Reading a two-helix minibinder against a POTRA domain protein, one mutation at a time

The target is a POTRA domain-containing protein from Comamonadaceae, and the sequence shown may be only one domain of it. The binder is a 71-residue minibinder. Every structure and every binding effect described here is the output of computation, and none has been measured at the bench.

Target sequence: MPKSCPEKKKYRVLLKRAALAIALIVGGWYFVTPTYDRSHYSPRRVYRLDYYEASWLQRLTHMDMRYPHVIRLYRVEPRTLLGTSDVVDLWINGQLYWYLNPPMNKVRVGRDVVFENIPPECADCPPLTDAEIMP
Starting binder sequence: DEILRRILQILQPMLQEMLRKIIAEERELDRGEDGGGPPPFDSERMRRQMRRRIREIQFLIRILQIILRLL

Predicted starting complex, target first:
């Protein structure tokens, strides 16, 4: 029985250290993970913008911003990340523009977020209307 | 324990300042007095998110105070 008592104490210490490590990992993950806000699809659903509220870490490092977000642009099929913005403040102007009619080939969100060199959704389709560009 | 206490003591005033700023910004949004231009594009959604953030900061401050008391 010599290992049962020291093994129990060693096992309890290992369990406590494991629980602390898990708590730190979960807490750290929460602190650095942006919170999903919403998505907008392009007019023909070839592209998608995902909006995320800035993480706690990002908020602490950008305390001058009122409405901090991170925006990601995806192609839907195949699912491909085309770009990720820096932390930006959408307080003043968060208007979405699908400037996909050549030669513009860009997606804009507000004043500070621009995704350049974005191909048209469809080569033979009619140009997007003003209502489709600015939904 | 001593390092953790110091980190939490630094973090607490930062969270309280964030809380104060967000509350002020929500009041500014509710008053509609933020410059005479059109309101932000989706002000109701923004207000709901700010209220949620306020509750989260208040919760984090309470947890932080409890942890400091136990240390």
């Amino acid at each position: 029985m010599p290992k049962s008592c020291p093994e129990k104490k060693k096992y309890r210490v290992l369990l406590k250290r494991a629980a602390l490590a898990i708590a730190l990992i979960v807490g750290g993950w929460y602190f650095v993970t942006p919170t999903y806000d919403r998505s907008h699809y392009s007019p023909r659903r070839v592209y998608r913008l995902d909006y995320y509220e800035a993480s706690w870490l990002q908020r602490l490092t950008h305390m001058d911003m009122r409405y901090p977000h991170v925006i990601r642009l995806y192609r839907v099929e195949p699912r491909t990340l085309l770009g990720t913005s820096d932390v930006v403040d959408l307080w003043i102007n968060g208007q979405l523009y699908w400037y996909l009619n050549p030669p513009m080939n860009k997606v804009r969100v507000g004043r500070d977020v621009v995704f350049e060199n974005i191909p048209p959704e469809c080569a033979d389709c009619p140009p997007l209307t003003d209502a489709e560009i600015m939904p | 324990d001593e390092i953790l206490r110091r980190i939490l003591q630094i973090l607490q005033p930062m969270l309280q300042e964030m809380l104060r700023k967000i509350i002020a910004e929500e009041r500014e949004l509710d008053r509609g007095e933020d410059g005479g231009g059109p309101p932000p594009f989706d002000s109701e959604r923004m207000r709901r998110q700010m209220r949620r953030r306020i509750r989260e900061i208040q919760f984090l401050i309470r947890i932080l105070q409890i942890i400091l008391r136990l240390l």

The starting design lays two helices across the target. In helix 1, the binder's M14 and M18 rest against a greasy patch that includes the target's W56, L60 and M63, while E17 lies against M63. Further along, E28 pairs its charge with the target's R66, and L29 touches W91. In helix 2, D42 and R45 form salt bridges with the target's R38 and D37, M46 and M50 lean on W91, and R52 and R53 both reach the acidic E53. I57 and L60 finish the contact against W56. The interface is therefore a mixture: an oily, aromatic center with charged pairs around it. Each trial below changes the baseline, meaning the best design so far.

1. R45 sits near the start of the binder's helix 2. What happens when it becomes tryptophan, R45W? Predicted binding is reduced, and the baseline stays as it was. The arginine forms a salt bridge with the target's D37 and also lies along R38, despite the like charge there. With tryptophan the model cannot place the complex reliably, so there are no new contacts to compare. A likely reason is that an uncharged ring cannot replace the charge pairing with D37.

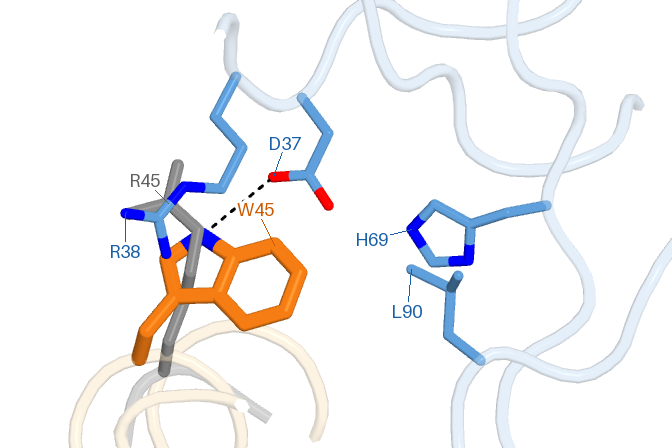
Close-up of R45W, with the old side chain in gray, the new one in orange and the target's D37, R38, H69 and L90 in blue. Throughout, dashed lines are the polar contacts of just the one model drawn; the text follows the consensus of the predictions, so the two can differ.

2. E17 is in the middle of helix 1. Does it matter if its negative charge is removed, with the shape nearly kept, in E17Q? The mutation is predicted to strengthen binding by a large margin, and it is carried into the baseline. Glutamate and glutamine both lie against the target's M63, so the direct contact hardly changes. The probable benefit is that a neutral side chain suits the uncharged methionine better than an acid does. Elsewhere, the binder's L15 now touches L60, I22 reaches W56, and R53 hydrogen-bonds to T35.

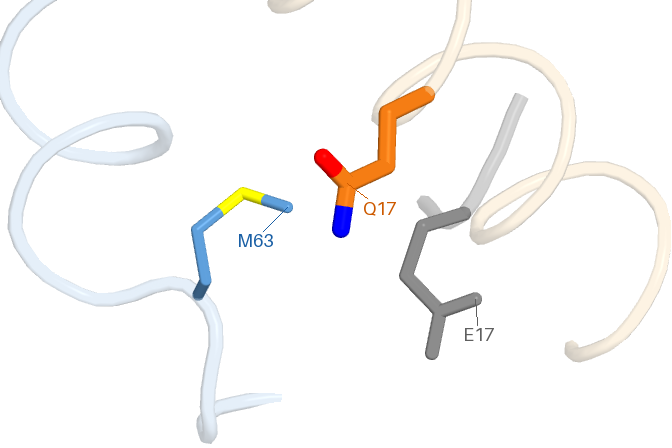
Close-up of E17Q beside the target's M63.

3. R52, in helix 2, is one of two neighboring arginines. Can it give way to leucine, R52L? Predicted binding is essentially unchanged, so the baseline stands. R52 loses its salt bridge with the target's E53, and the leucine finds no lasting contact of its own. The binder's R53 also gives up some contacts, with T35 among them, yet it keeps its own salt bridge to E53. That remaining partner may be why the loss costs so little.

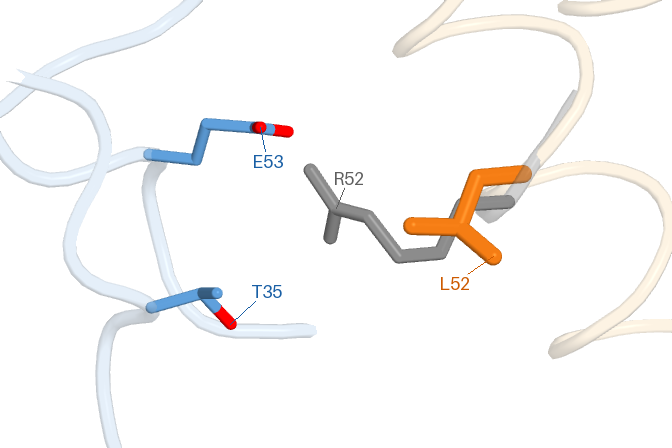
Close-up of R52L, with the target's T35 and E53.

4. Back at R45, would a smaller aromatic ring fare differently, as R45F? This mutation is expected to hurt binding badly, and it is not kept. In the baseline, R45 pairs with the target's D37 through both a salt bridge and a hydrogen bond to its backbone. Phenylalanine can offer neither, and again the complex has no dependable modelled position. Together with R45W, this suggests that the charge matters here and that an aromatic ring does not make up for it.

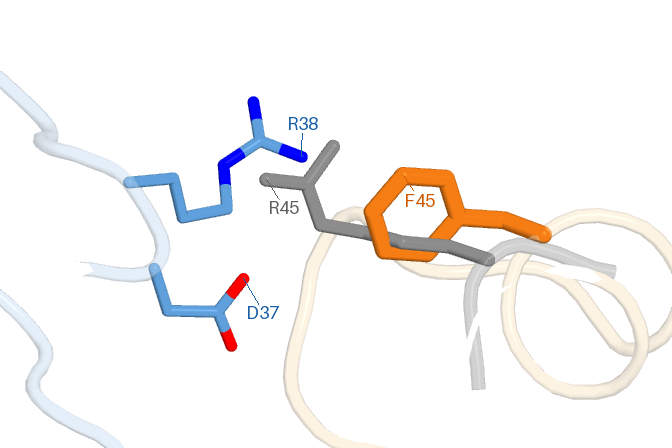
Close-up of R45F, with the target's D37 and R38.

5. Now three mutations arrive together: Q17M in helix 1, with Q49F and L60D in helix 2. Do they help as a set? They are computed to be strongly unfavorable, and the baseline is retained. M17 loses the touch on the target's M63. F49 still lies against E53 and Y67 and adds P68, but gives up hydrogen bonds to D37, E53 and Y67. D60 swaps greasy contact with Y30 and W56 for hydrogen bonds. The whole binder also shifts, losing D1's salt bridge with R17. An acid among aromatic residues is a plausible problem, but the trial cannot separate the three.

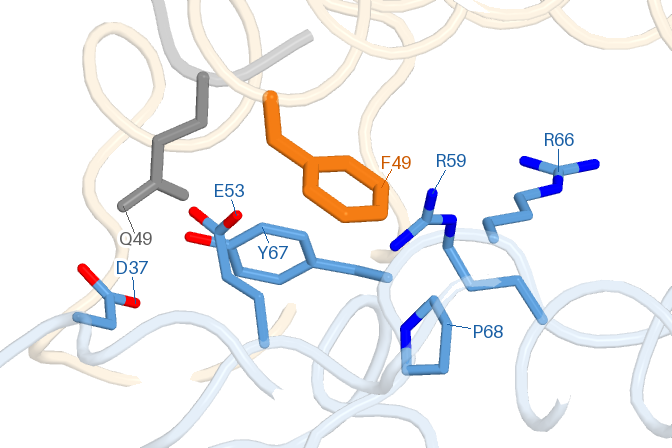
Close-up of Q49F, with the target's D37, E53, R59, R66, Y67 and P68.

6. L71 is the binder's last residue. Is there anything to gain from a larger ring, L71F? The model sees no real difference, so the leucine remains. L71 touches the target's L20, whereas F71 settles on nothing. A few contacts further in also vanish, including M18 and E56 against W56. Since the prediction holds level, the chain end probably contributes little.

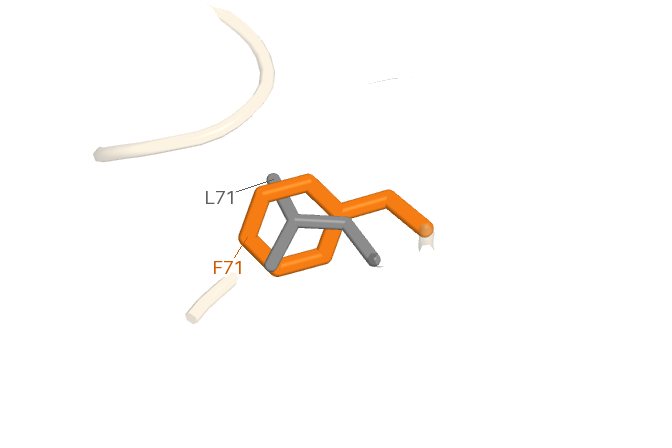
Close-up of L71F, with the old binder laid onto the new pose and no target residue near enough to be drawn.

7. R53 is the other arginine of the pair in helix 2. What if it, too, becomes leucine, R53L? Predicted binding is improved, and L53 joins the baseline. The arginine bonds to the target's T35 and E53, but it also sits close to R59, which carries the same charge. Leucine drops those polar bonds and keeps its contact with W56 and R59. Relief from the like charge, with the greasy contact intact, is a reasonable explanation. The gain comes even though D1 loses its salt bridge with R17, and M18 and E56 let go of W56.

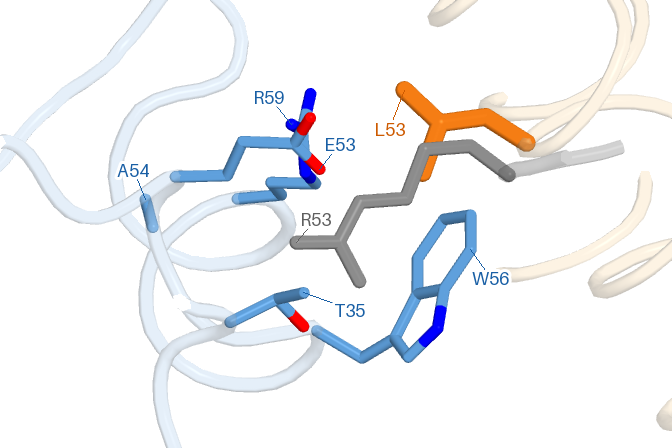
Close-up of R53L, with the target's T35, E53, A54, W56 and R59.

8. I66 lies late in helix 2. Does trimming it to alanine, I66A, disturb anything? Binding is predicted to stay about where it was, and the baseline is untouched. Neither isoleucine nor alanine has a lasting contact with the target, which fits the flat result. The only listed change is elsewhere: the binder's E56 loses a hydrogen bond to W56.

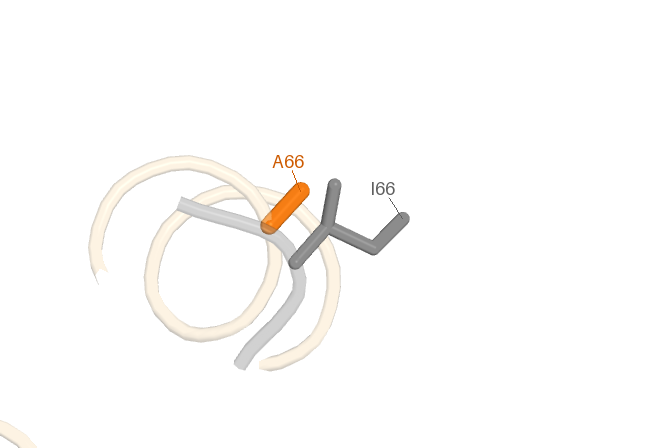
Close-up of I66A, where no target residue is near enough to be drawn.

9. Consider three mutations at greasy positions: M14I in helix 1, and M46D and L60Y in helix 2. How does the set fare? A large predicted loss follows, and none of the three is kept. In the baseline, M14 rests on the target's L60, M46 on Y67 and W91, and L60 on Y30 and W56. The variant has no trustworthy modelled placement, so its contacts cannot be read. Placing an acid where M46 meets two aromatic residues may be part of the trouble, but the blame cannot be divided.

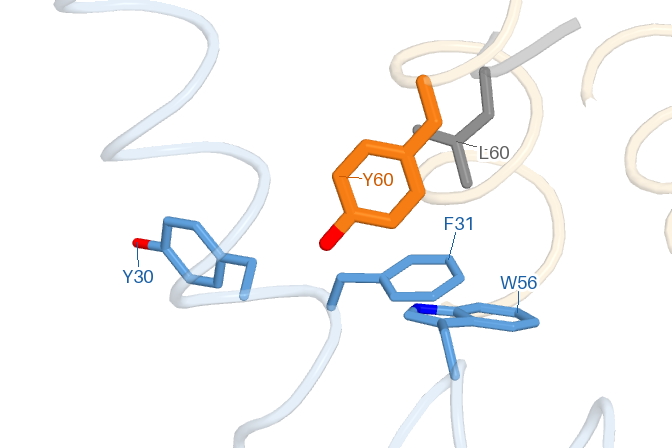
Close-up of L60Y, with the target's Y30, F31 and W56.

10. Helix 1 now takes I22F and E25I, alongside D1E at the very start of the chain. Do these add up to anything? Predicted binding is unchanged, and the baseline stays. F22 lies against the target's W56 just as I22 does. I25 keeps the contact with R66 and adds W91, while residue 1 touches nothing in either form. Small gains and losses elsewhere, such as M18 regaining W56 while L15 leaves L60, give no clear direction.

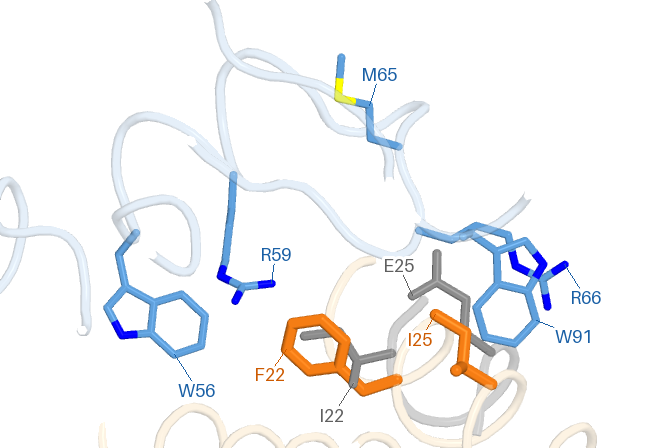
Close-up of E25I and I22F, with the target's W56, R59, M65, R66 and W91.

11. M18 sits at the center of helix 1, and the target's R59 is nearby. Could an acid there, M18D, make use of that arginine? The mutation is predicted to weaken binding severely, so the methionine stays. D18 does form a salt bridge with R59, and it still touches L60 and M63. Yet L15 loses L60, I22 loses W56, and L53 loses R59. The likely lesson is that one new charge pair does not repay putting an acid into an oily patch.

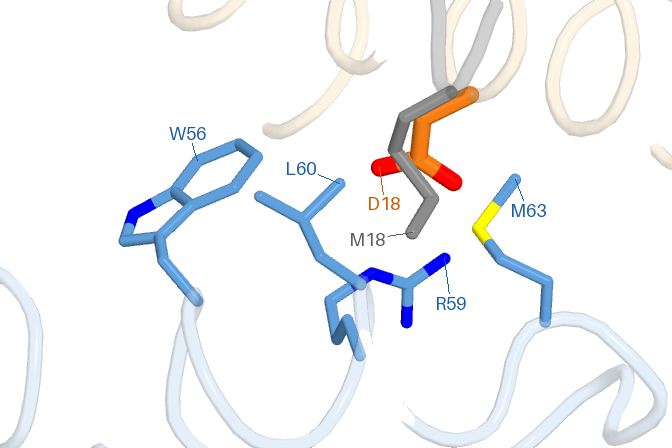
Close-up of M18D, with the target's W56, R59, L60 and M63.

12. What does L60 in helix 2 make of a simple change of shape, L60I? The two versions are computed to be equivalent, and leucine remains in the baseline. Both side chains rest on the target's Y30 and W56. They are equally greasy and the same size, which probably explains the tie.

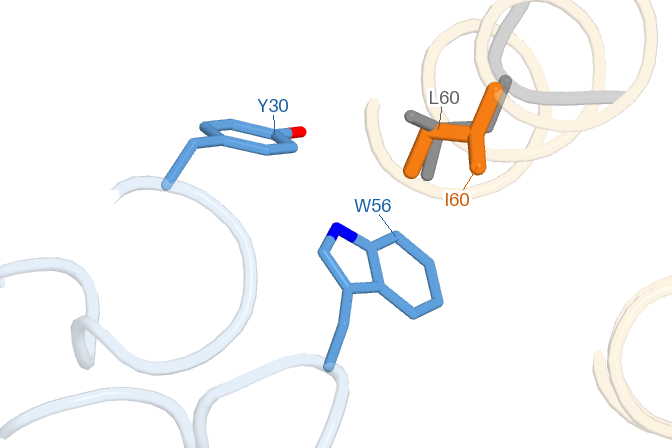
Close-up of L60I, with the target's Y30 and W56.

13. Three helix 2 positions change at once: D42Y, M46K and E56V. Can the interface absorb them? They are expected to hurt binding greatly, and the baseline is kept. D42 has a salt bridge with the target's R38, M46 lies against Y67 and W91, and E56 hydrogen-bonds to Y30 and W56. The variant yields no reliable placement. Losing the acid opposite R38 is one plausible cause, but the three mutations are not tested apart.

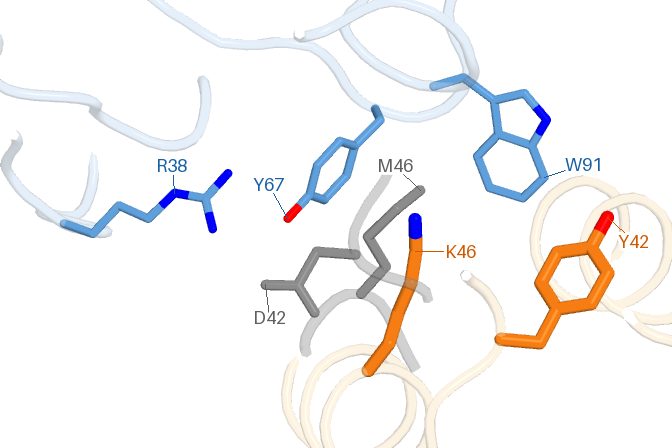
Close-up of M46K and D42Y, with the variant laid onto the earlier design's pose and the target's R38, Y67 and W91 drawn.

14. E25 in helix 1 faces the target's R66. Does a shorter acid, E25D, do the job better? No predicted gain or loss of note appears, so glutamate stays. Both residues touch R66, and aspartate also forms a salt bridge with it. Because the charge is the same, a similar result is unsurprising.

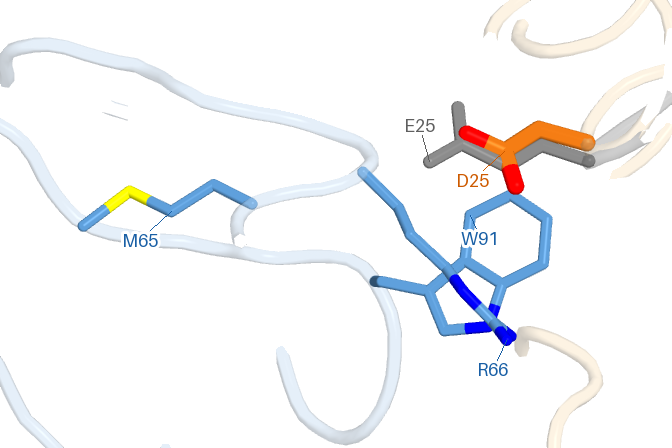
Close-up of E25D, with the target's M65, R66 and W91.

15. Three conservative-looking mutations come next: K21R and L29F in helix 1, and F41M at the start of helix 2. Are they as mild as they look? Predicted binding is strongly reduced, and all three are dropped. K21 lies against the target's M63 and hydrogen-bonds to the backbone of M65, L29 rests on W91, and F41 only grazes Q95. The model finds no dependable placement for the variant. These contacts do not explain so large a drop, nor show which mutation causes it.

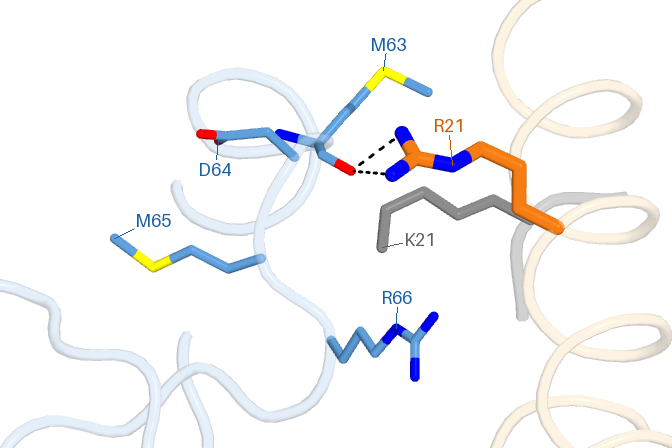
Close-up of K21R, with the target's M63, D64, M65 and R66.

16. L15 is in the middle of helix 1. How much can one smaller greasy side chain matter, in L15V? It is computed to be highly unfavorable, and leucine stays. L15 rests on the target's L60, and V15 no longer reaches a steady partner. M18 picks up W56, but I22 loses it, and the binder's L60 leaves Y30. Valine is just as oily but smaller, so lost reach is the likely cause.

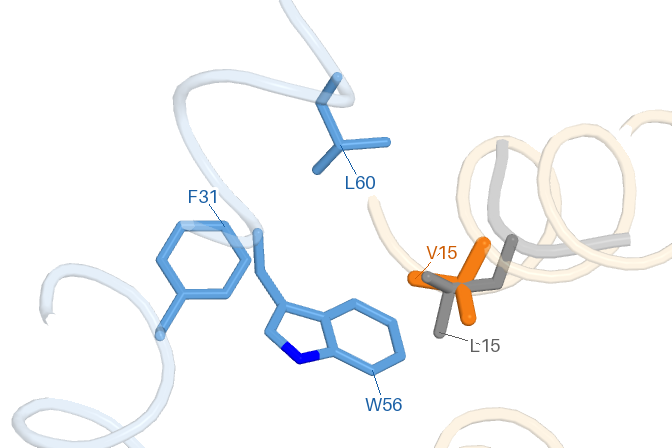
Close-up of L15V, with the target's F31, W56 and L60.

17. The last set combines E25N in helix 1 with Q49S and I57A in helix 2. What do these smaller or neutral side chains do together? They are predicted to strengthen binding, and all three enter the baseline. N25 hydrogen-bonds to the target's R66 and also touches W91. S49 keeps a hydrogen bond to E53 but gives up D37 and Y67, and A57 still rests on W56. Elsewhere, L15 and M18 gain W56 and L11 gains F31, while K21 and R45 lose some contacts. The added greasy contact may help, but no single mutation can take the credit.

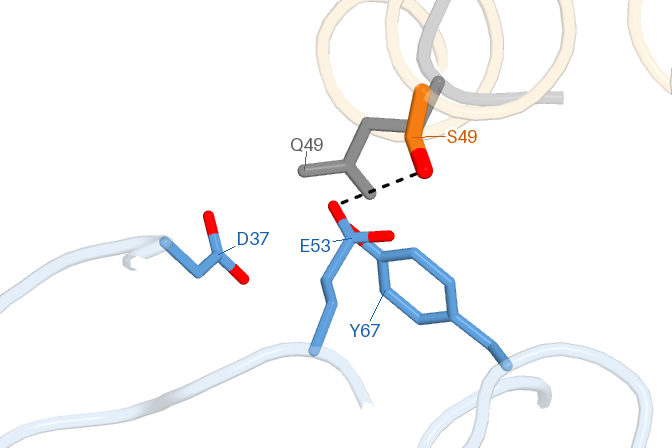
Close-up of Q49S, with the target's D37, E53 and Y67.

The best design overall is this last baseline, which carries E17Q, E25N, Q49S, R53L and I57A. Its predicted binding is far stronger than the starting design's, and its modelled interface is confident.

Final binder sequence: DEILRRILQILQPMLQQMLRKIIANERELDRGEDGGGPPPFDSERMRRSMRRLIREAQFLIRILQIILRLL

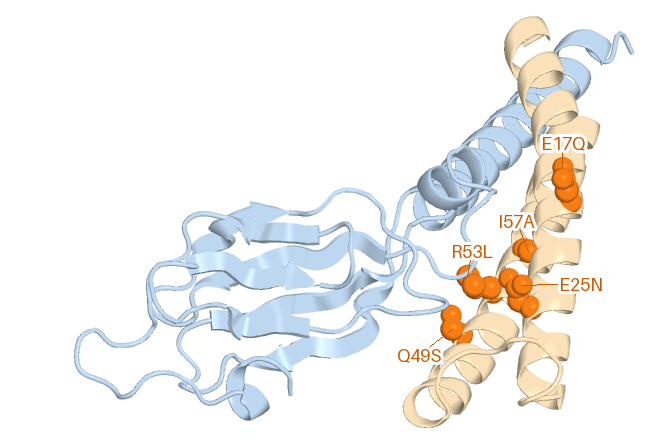
The whole final complex, with the target in pale blue, the binder in pale orange and the side chains that differ from the start as orange spheres.

What does this target want from a binder? The predictions favor a greasy core on helix 1, where L15 and M18 meet the target's W56, L60 and M63. Position 15 needs leucine's size rather than valine's, and position 18 should not carry an acid. Position 17 favors a neutral side chain over a negative one. On helix 2, position 53 favors leucine beside W56 and R59 over another positive charge, and position 60 accepts leucine or isoleucine against Y30 and W56.

Charge still has its place at the rim. The predictions favor arginine at 45, opposite the target's D37, and neither aromatic ring tried there is a substitute. An acid at 42, facing R38, and an uncharged, greasy residue at 46, against Y67 and W91, look sensible too, but the evidence comes only from combined mutations. Position 25 is tolerant, and asparagine there belongs to a favorable set. R52 looked dispensable while R53 was present, but it has not been retested since R53 became leucine. The general advice is to match oily with oily, pair opposite charges at the edge, and avoid placing a charge in the greasy center merely because a partner is within reach.